Nanobody variants against a Streptosporangium XRE-family regulator

The target is a transcriptional regulator with an XRE-family HTH domain, from Streptosporangium.

Target sequence, possibly one domain of the protein: MTHLMKRLDEHRRSQGITLVVVAGQLGTYKSTLSKWSSGSDSPLFHRAVAYASAVNARIVLPHQGRVLAEGLDIVDALPDLRRFVGAPYRRMAARVGLHYKTLETFEARTGPRYLSTVEMYAAGLGLSLGMLPAVELAVAP

Starting nanobody, numbered sequentially rather than by an antibody scheme: QVQLQESGGGLVQAGGSLRLSCAASGSISSFYIMTWYRQAPGKQREWVATMLIGFPPKYASSVEGRFTLSRDNAKNTVYLQMNSLKPEDTAVYYCNLIQRVRQYWGQGTQVTVSS

Backbone model:
């Protein structure tokens, strides 16, 4: 599995943005953000999206050179994509070493999901989350 | 919530062309699946074509080569270009949008192909 929060931390450093600034924007502590980047803890997905925004990045679901979904839309895009391609839970679960009920429960629940769970679901479809820099707004001439 | 508005239907002679539009408004996801269905009087609703970003469009065999999907992401609009129309294409055409684990339907637009 790709460590998305580590990549976001590397991007943050390249932008010259301190963990103090990101922690302030997210209403959390530097130590919490460090645990996300090291992989010792997984954030809720919406907090990972907020982190990306705070460092001028986007979390995306890429496929064959296109962005299928981005940001918070990814959580609900994954079940729609599974149904569109006809992927059964048992095949997905086998790919990532999970019991198929874990994936079934993901679709049945409402509310927030952990980043790790979103990553696992995507991996079951043969996809990986990525990050891109924020798109620069066009400047009128 | 999402609202869908079809347009572009009408009466056309066999061999003619029409372009249907489905415009989505409201809270539109960055990811959505757009499908056209059609229903002739007294018949079951029939799948026509499906568009998903990042995948080739899919078409029913009865329309492949004659119908073409295209998409304008800035306007959240999908188009169905219908060429070489036949009387058997006569139906009410419905657009369907799937996003955020929900389905939405338009009201339909009538297409009538006279011989």
């Amino acid at each position: 599995m790709t460590h998305l929060m580590k990549r976001l931390d590397e991007h943050r450093r390249s932008q010259g943005i301190t963990l103090v600034v990101v922690a302030g924007q997210l209403g959390t502590y530097k130590s919490t953000l460090s645990k996300w980047s090291s992989g010792s803890d997984s954030p809720l997905f919406h907090r990972a999206v907020a982190y990306a925004s705070a460092v001028n990045a986007r979390i995306v679901l890429p496929h064959q050179g296109r962005v299928l979904a981005e940001g918070l839309d990814i959580v609900d895009a994954l079940p729609d994509l599974r149904r569109f391609v006809g992927a059964p839970y048992r095949r997905m679960a086998a790919r990532v070493g999970l019991h198929y009920k874990t994936l079934e429960t993901f679709e049945a629940r409402t509310g927030p999901r952990y980043l790790s769970t979103v990553e696992m679901y995507a991996a079951g479809l043969g996809l990986s989350l990525g990050m891109l820099p924020a798109v620069e707004l066009a400047v009128a001439p | 919530q999402v609202q869908l508005q079809e347009s572009g239907g009408g009466l056309v002679q066999a061999g003619g062309s029409l372009r249907l539009s489905c415009a989505a408004s409201g809270s539109i996801s960055s990811f959505y699946i757009m499908t056209w269905y059609r229903q002739a009087p007294g018949k079951q609703r029939e799948w026509v074509a499906t568009m998903l970003i990042g995948f080739p469009p899919k078409y029913a065999s009865s329309v492949e080569g004659r119908f073409t999907l295209s998409r304008d992401n800035a306007k959240n609009t999908v188009y169905l270009q219908m060429n070489s129309l036949k009387p058997e294409d006569t139906a009410v055409y419905y657009c369907n949008l799937i996003q955020r684990v929900r389905q939405y339907w338009g009201q339909g637009t009538q297409v009538t192909v006279s011989s």

All structures and outcomes here are computed predictions, not experimental measurements.

Consider p.Ser29Tyr with p.Lys58Val, made on the starting nanobody, which is the parent until a variant improves on it. Ser29 in CDR1 hydrogen-bonds to target Asp73, and Lys58 in CDR2 lies against target Phe84. Relative to the parent, predicted affinity is lowered. The variant has no reliable modelled placement, so its contacts are unknown. Tyrosine may be too long to reproduce the serine's bond, or valine too short to reach the ring.

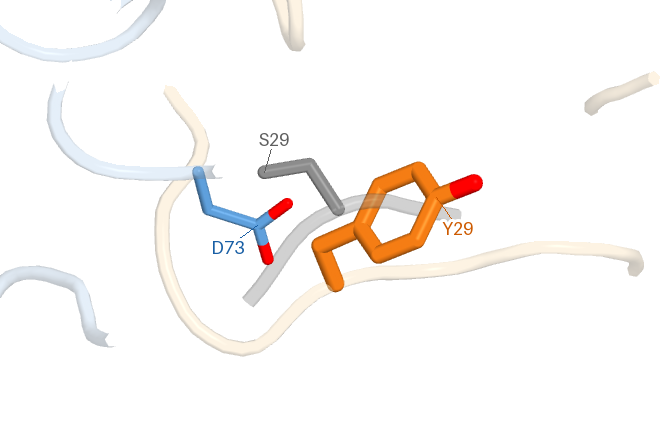
p.Ser29Tyr beside target Asp73, with the old side chain in gray, the new one in orange and target residues in blue. Throughout, dashed lines are the polar contacts of just the one model drawn; the description keeps to bonds found in a majority of the models.

It is p.Ser29Pro with p.Phe31Leu that is evaluated next. Besides the Ser29 bond to target Asp73, this involves CDR1 residue Phe31, which packs against target Leu68, Ala69, Ala77 and Leu81. The result is a looser predicted binder than the parent, with no dependable pose. Proline removes a hydroxyl and constrains the loop, while leucine offers less surface to that hydrophobic patch. Either could be responsible.

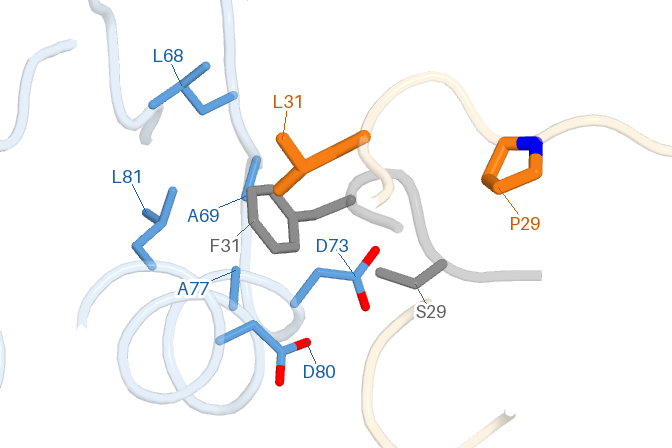
p.Phe31Leu and p.Ser29Pro with target Leu68, Ala69, Asp73, Ala77, Asp80 and Leu81.

Variant p.Phe55Arg changes a CDR2 ring that sits against target His63, Leu68, Leu81 and Phe84. Scored against the target, it gives a predicted loss in affinity and cannot be placed with confidence. This replacement stands alone, and the likely reason is that a charged side chain suits these largely nonpolar surroundings poorly.

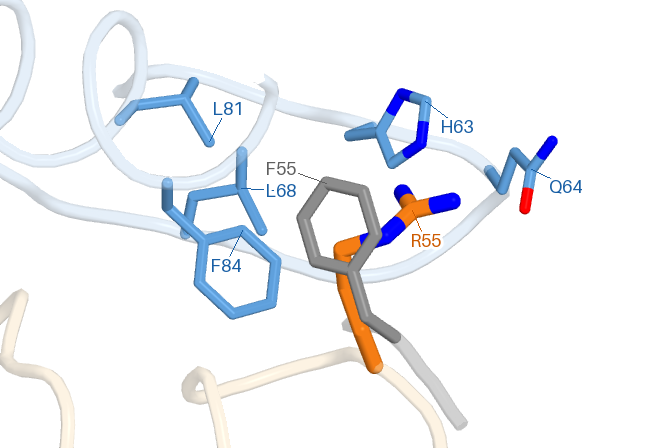
p.Phe55Arg, laid onto the parent's pose, with target His63, Gln64, Leu68, Leu81 and Phe84.

Consider p.Gly54Lys with p.Ile98Ser. Gly54 in CDR2 only grazes target His63, Gln64, Arg66 and Leu68, while Ile98 in CDR3 rests on target Asp80. Predicted affinity falls below the parent's, and the binding position is uncertain. Lysine might crowd the loop and bring positive charge near target Arg66, and serine gives up most of the isoleucine's packing surface.

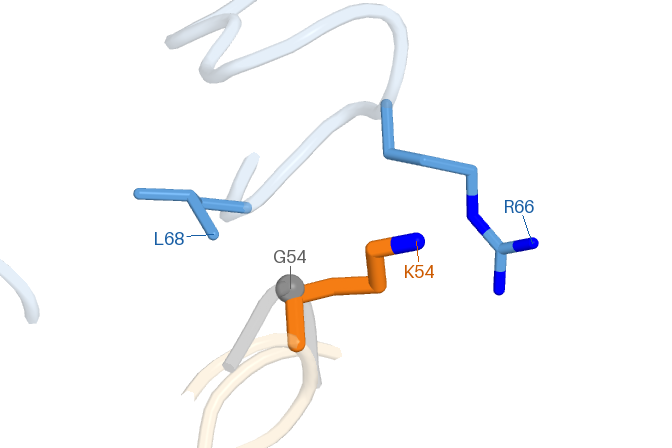
p.Gly54Lys with target Arg66 and Leu68.

Under evaluation next is p.Ser29Asn with p.Phe31Val, again altering the bond to target Asp73 and the ring that covers the patch around target Leu68 and Leu81. The binder is expected to be looser than the parent, and no trustworthy pose emerges. Asparagine can still donate a hydrogen bond, though with different geometry, whereas valine probably leaves much of the patch unfilled. Their effects cannot be separated.

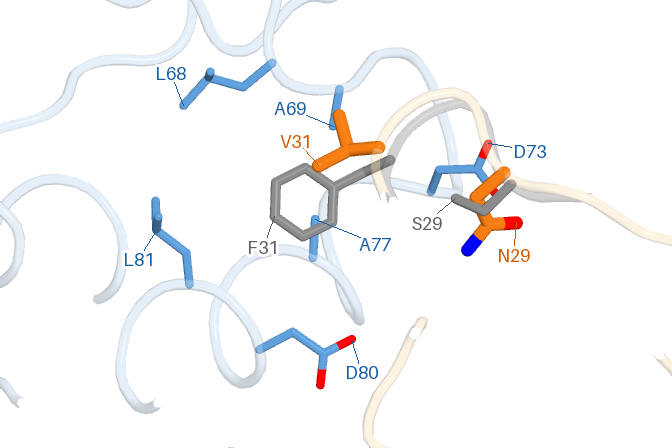
p.Phe31Val and p.Ser29Asn, laid onto the parent's pose, with target Leu68, Ala69, Asp73, Ala77, Asp80 and Leu81.

Variant p.Leu52Pro alters a CDR2 residue that leans on target Phe84. The calculation shows essentially no change in affinity, and the parent is kept. Proline touches the same ring, which suggests that a compact nonpolar side chain is enough here.

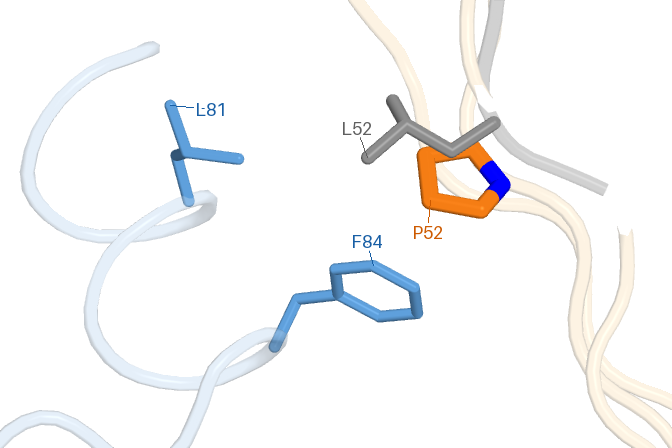
p.Leu52Pro with target Leu81 and Phe84.

Consider p.Ser29Asn with p.Ile33Tyr. Ser29 bonds to target Asp73, and Ile33 in CDR1 packs against Asp80 and Phe84 on the target helix. Modelled affinity is lower than the parent's, and the pose is unreliable. Tyrosine may be too bulky for the space against the helix, although the asparagine has also appeared in an earlier predicted loss.

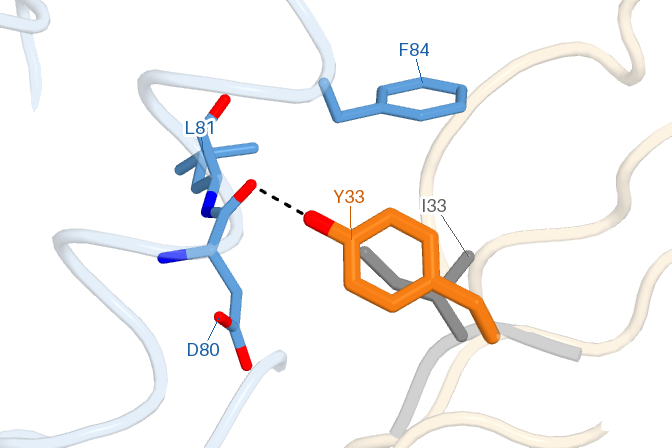
p.Ile33Tyr with target Asp80, Leu81 and Phe84.

The next pair evaluated is p.Phe31Trp with p.Ile53Glu. Phe31 occupies the hydrophobic patch between the target's strand and helix, and Ile53 in CDR2 packs against target Arg66. The outcome is a looser predicted binder, with no settled placement. Glutamate could in principle pair with the arginine, but no benefit shows. Tryptophan may overfill the patch, or the loss of the isoleucine's packing may matter.

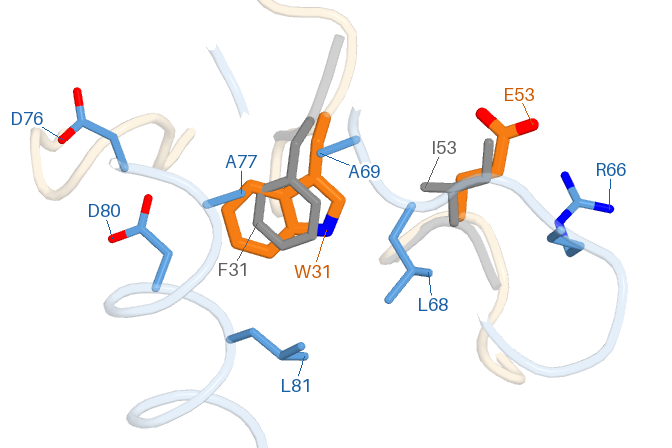
p.Phe31Trp and p.Ile53Glu, laid onto the parent's pose, with target Arg66, Leu68, Ala69, Asp76, Ala77, Asp80 and Leu81.

Variant p.Ser29Glu with p.Phe55Leu replaces a hydrogen-bond partner of target Asp73 and the ring lying against target His63, Leu68, Leu81 and Phe84. The prediction is a loss in affinity, without a credible pose. Glutamate would put negative charge beside an aspartate, and leucine, though hydrophobic, may not span the site as phenylalanine does.

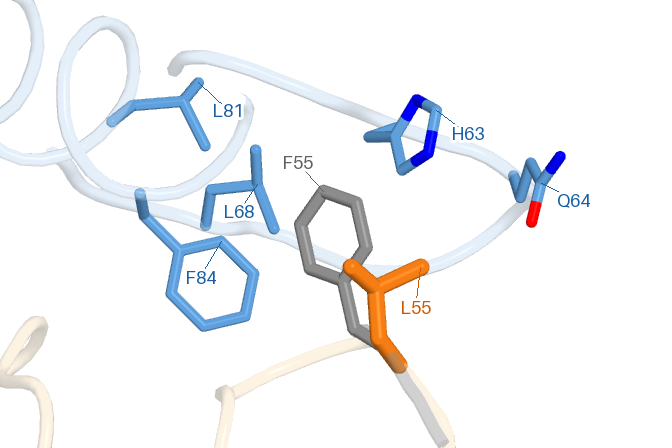
p.Phe55Leu, laid onto the parent's pose, with target His63, Gln64, Leu68, Leu81 and Phe84.

Consider p.Ile33Tyr with p.Val101Ile. Ile33 touches target Asp80 and Phe84, while Val101 in CDR3 packs on target Asp76 and hydrogen-bonds through its backbone to Asp80. Computed affinity is lowered, and the model cannot seat the variant reliably. Isoleucine adds only one carbon and could keep the backbone bond, so the tyrosine is the likelier cause, though this is unproven.

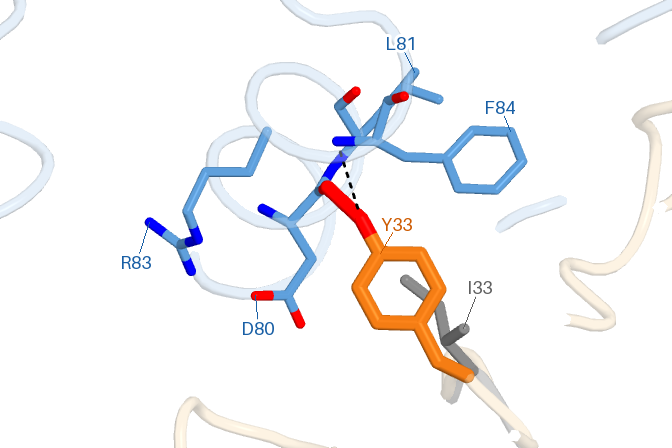
p.Ile33Tyr with target Asp80, Leu81, Arg83 and Phe84.

It is p.Ser30Asn with p.Ile33Tyr that comes next. Ser30 in CDR1 hydrogen-bonds to target Asp73 through both side chain and backbone, and also to the backbone of target Glu70. Ile33 rests on target Asp80 and Phe84. The binder is predicted to be looser than the parent, and its pose is again doubtful. Tyr33 has now fared poorly with three different partners, which points to crowding there, although asparagine may also disturb the serine's bonds.

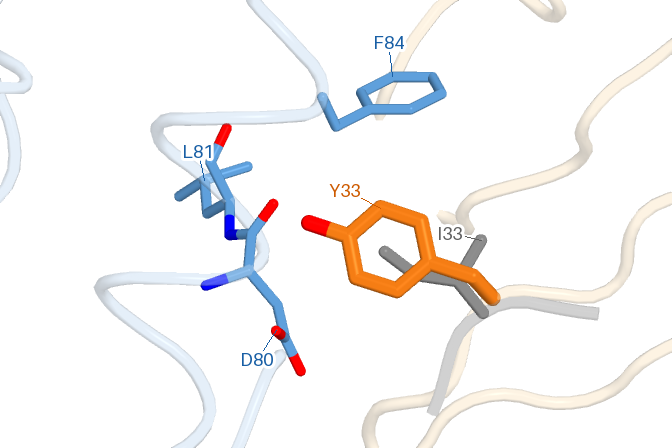
p.Ile33Tyr with target Asp80, Leu81 and Phe84.

Variant p.Thr50Lys changes a CDR2 residue that packs against target Phe84. Scored against the target, it gives a large predicted gain in affinity and becomes the parent. Lys50 touches the same ring. Elsewhere, nanobody Leu52 now reaches target Leu81, while Phe31 loses contact with target Ala69 and Leu81. A long, flexible lysine may lie along the ring better than threonine, and its charge may suit an aromatic face, but the contacts alone do not explain so large a gain.

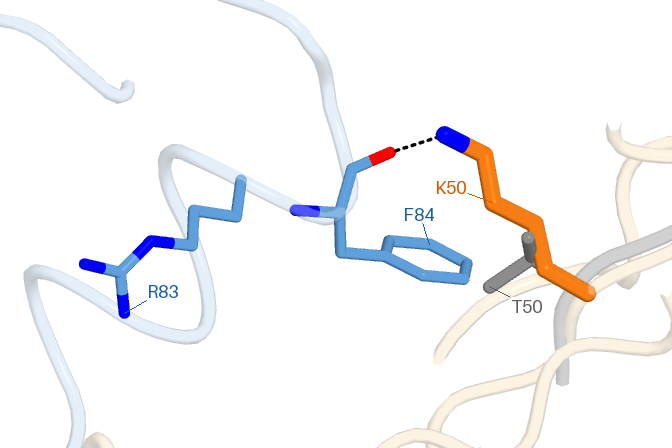
p.Thr50Lys, with the old binder laid onto the new pose, beside target Arg83 and Phe84.

Consider p.Lys50Ile, which replaces that lysine against target Phe84. Relative to the new parent, predicted affinity is greatly lowered, and no convincing pose remains. Hydrophobicity alone is apparently not what this position needs. Isoleucine, like threonine, branches close to the backbone and lacks both the reach and the charge of lysine.

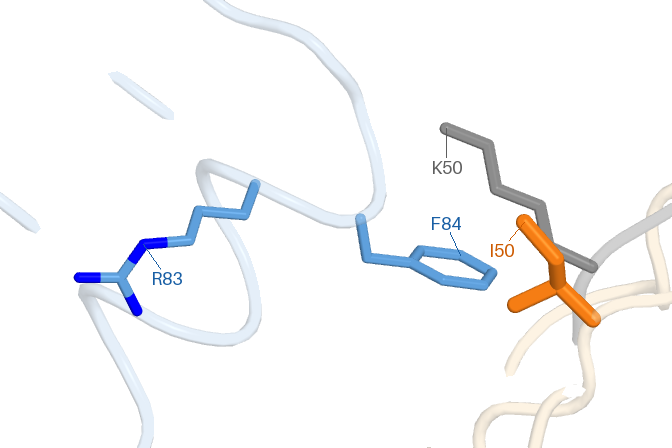
p.Lys50Ile with target Arg83 and Phe84.

Evaluated next is p.Lys50Thr with p.Ile98Thr, where Lys50 contacts target Phe84 and Ile98 contacts target Asp80. The result is a looser predicted binder, so the lysine stays. Thr50 still meets the ring, but Thr98 only brushes the aspartate. Nanobody Phe31 regains target Leu81 and Leu52 loses it, partly undoing the earlier rearrangement. The reversion could account for the loss, though thinner packing at position 98 may contribute.

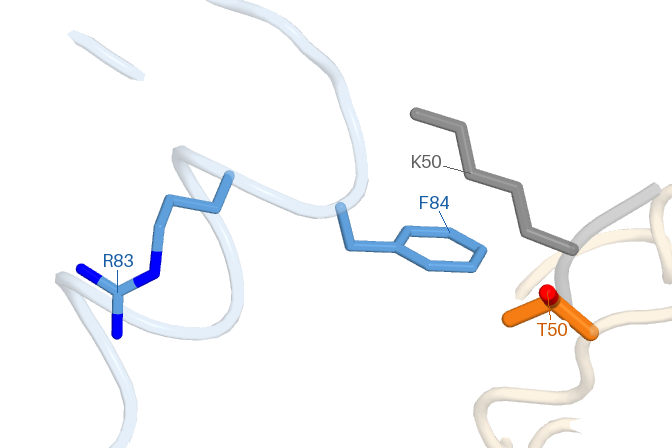
p.Lys50Thr with target Arg83 and Phe84.

Variant p.Ser30Leu with p.Leu52Ala is made on a parent in which Ser30 no longer has a steady target contact and Leu52 touches target Leu81 and Phe84. It brings a predicted gain in affinity, and both replacements are carried forward. Leu30 packs on Val67 and Leu68 of the target strand, Ala52 keeps only Phe84, and nanobody Phe31 gains target Asp80 and Leu81. Leucine plausibly puts an idle position to use, and alanine may make room for Phe31, but neither is tested alone.

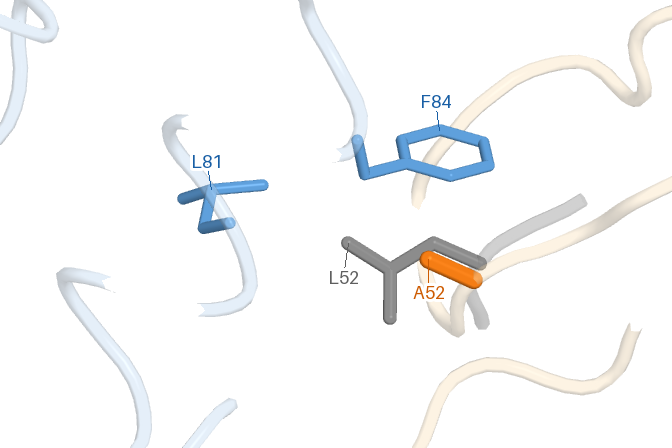
p.Leu52Ala with target Leu81 and Phe84.

Consider p.Ile53Arg, at the CDR2 residue that packs against target Arg66. Predicted affinity is neither appreciably raised nor lowered, and the parent is unchanged. Arg53 hydrogen-bonds to the backbone of target Val67 and packs on Leu68, but it also lies close to the positive charge of target Arg66. Repulsion may cancel what the new contacts offer.

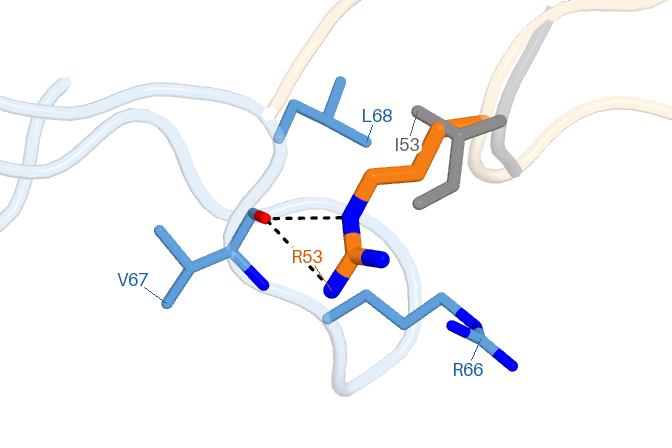
p.Ile53Arg with target Arg66, Val67 and Leu68.

It is p.Ile53Arg together with p.Val101Thr that is evaluated now. In the parent, Ile53 touches target Arg66, and Val101 packs on target Asp76 with a backbone bond to Asp80. The variant is a tighter predicted binder and becomes the parent. Arg53 again engages target Val67 and Leu68, this time without the close approach to Arg66, and Thr101 keeps the valine's contacts. Since arginine alone makes little difference, threonine seems to tip the balance, at least alongside it. Its hydroxyl may suit the acidic surroundings, although no new bond appears to explain the gain.

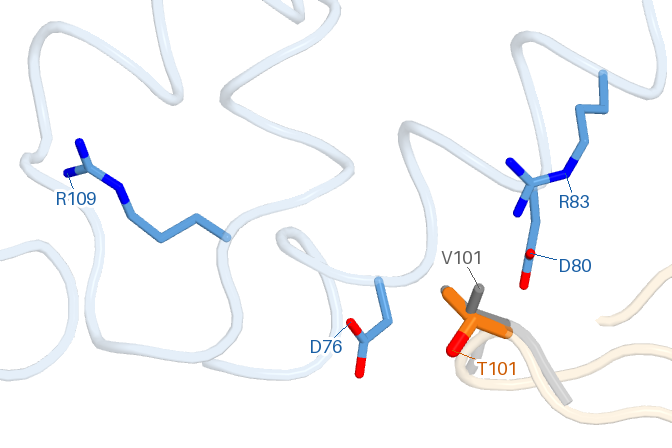
p.Val101Thr with target Asp76, Asp80, Arg83 and Arg109.

Variant p.Ile98Val shortens the CDR3 side chain that rests on target Asp80. It gives essentially no change in predicted affinity, and the parent keeps Ile98. Valine still packs against the aspartate, so the extra carbon appears dispensable.

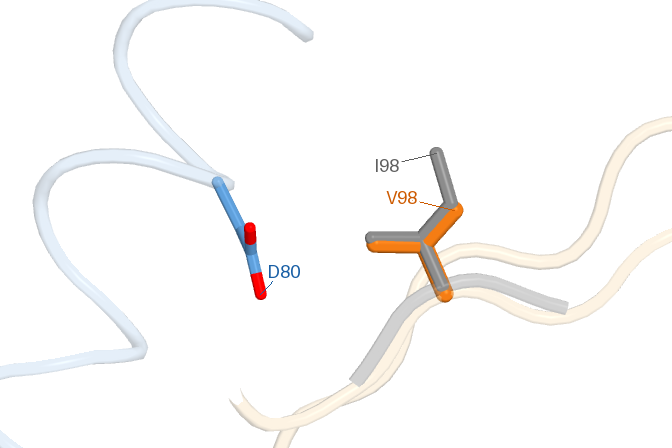
p.Ile98Val with target Asp80.

The best design overall carries p.Ser30Leu, p.Thr50Lys, p.Leu52Ala, p.Ile53Arg and p.Val101Thr. It is predicted to bind far better than the starting nanobody, with a confidently modelled interface.

Final sequence: QVQLQESGGGLVQAGGSLRLSCAASGSISLFYIMTWYRQAPGKQREWVAKMARGFPPKYASSVEGRFTLSRDNAKNTVYLQMNSLKPEDTAVYYCNLIQRTRQYWGQGTQVTVSS

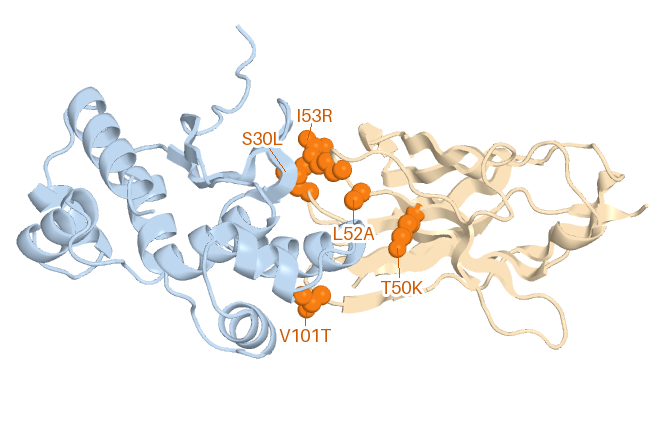
The whole final complex, with the target in pale blue, the nanobody in pale orange and side chains that differ from the start as orange spheres.

The predictions favor a binder that covers the target's hydrophobic surface at Leu68, Ala77, Leu81 and Phe84. Nanobody Phe31 and Phe55 supply the central rings, and Ile33, Lys50, Ala52 and Lys58 join Phe55 around target Phe84, with Lys58 also bonding to the backbone of target Phe84 and Val85. Lysine at position 50 is the clearest single preference, while position 52 tolerates small nonpolar residues. Along the target strand, the favored design uses a hydrophobic Leu30 and an Arg53 that reaches the Val67 backbone.

On the acidic side of the target helix, nanobody Arg100, which is never varied, forms a salt bridge with Asp73, and the backbones of Arg100 and Thr101 bond to Asp80. Position 98 does equally well with isoleucine or valine, and threonine is favored at 101 in combination with Arg53.

The predictions argue most directly against arginine at position 55 and against isoleucine or threonine in place of Lys50. With less certainty, because these replacements come only in pairs, they also discourage tyrosine at 33, small polar residues at 98, lysine at 54, and replacing Ser29 or Phe31.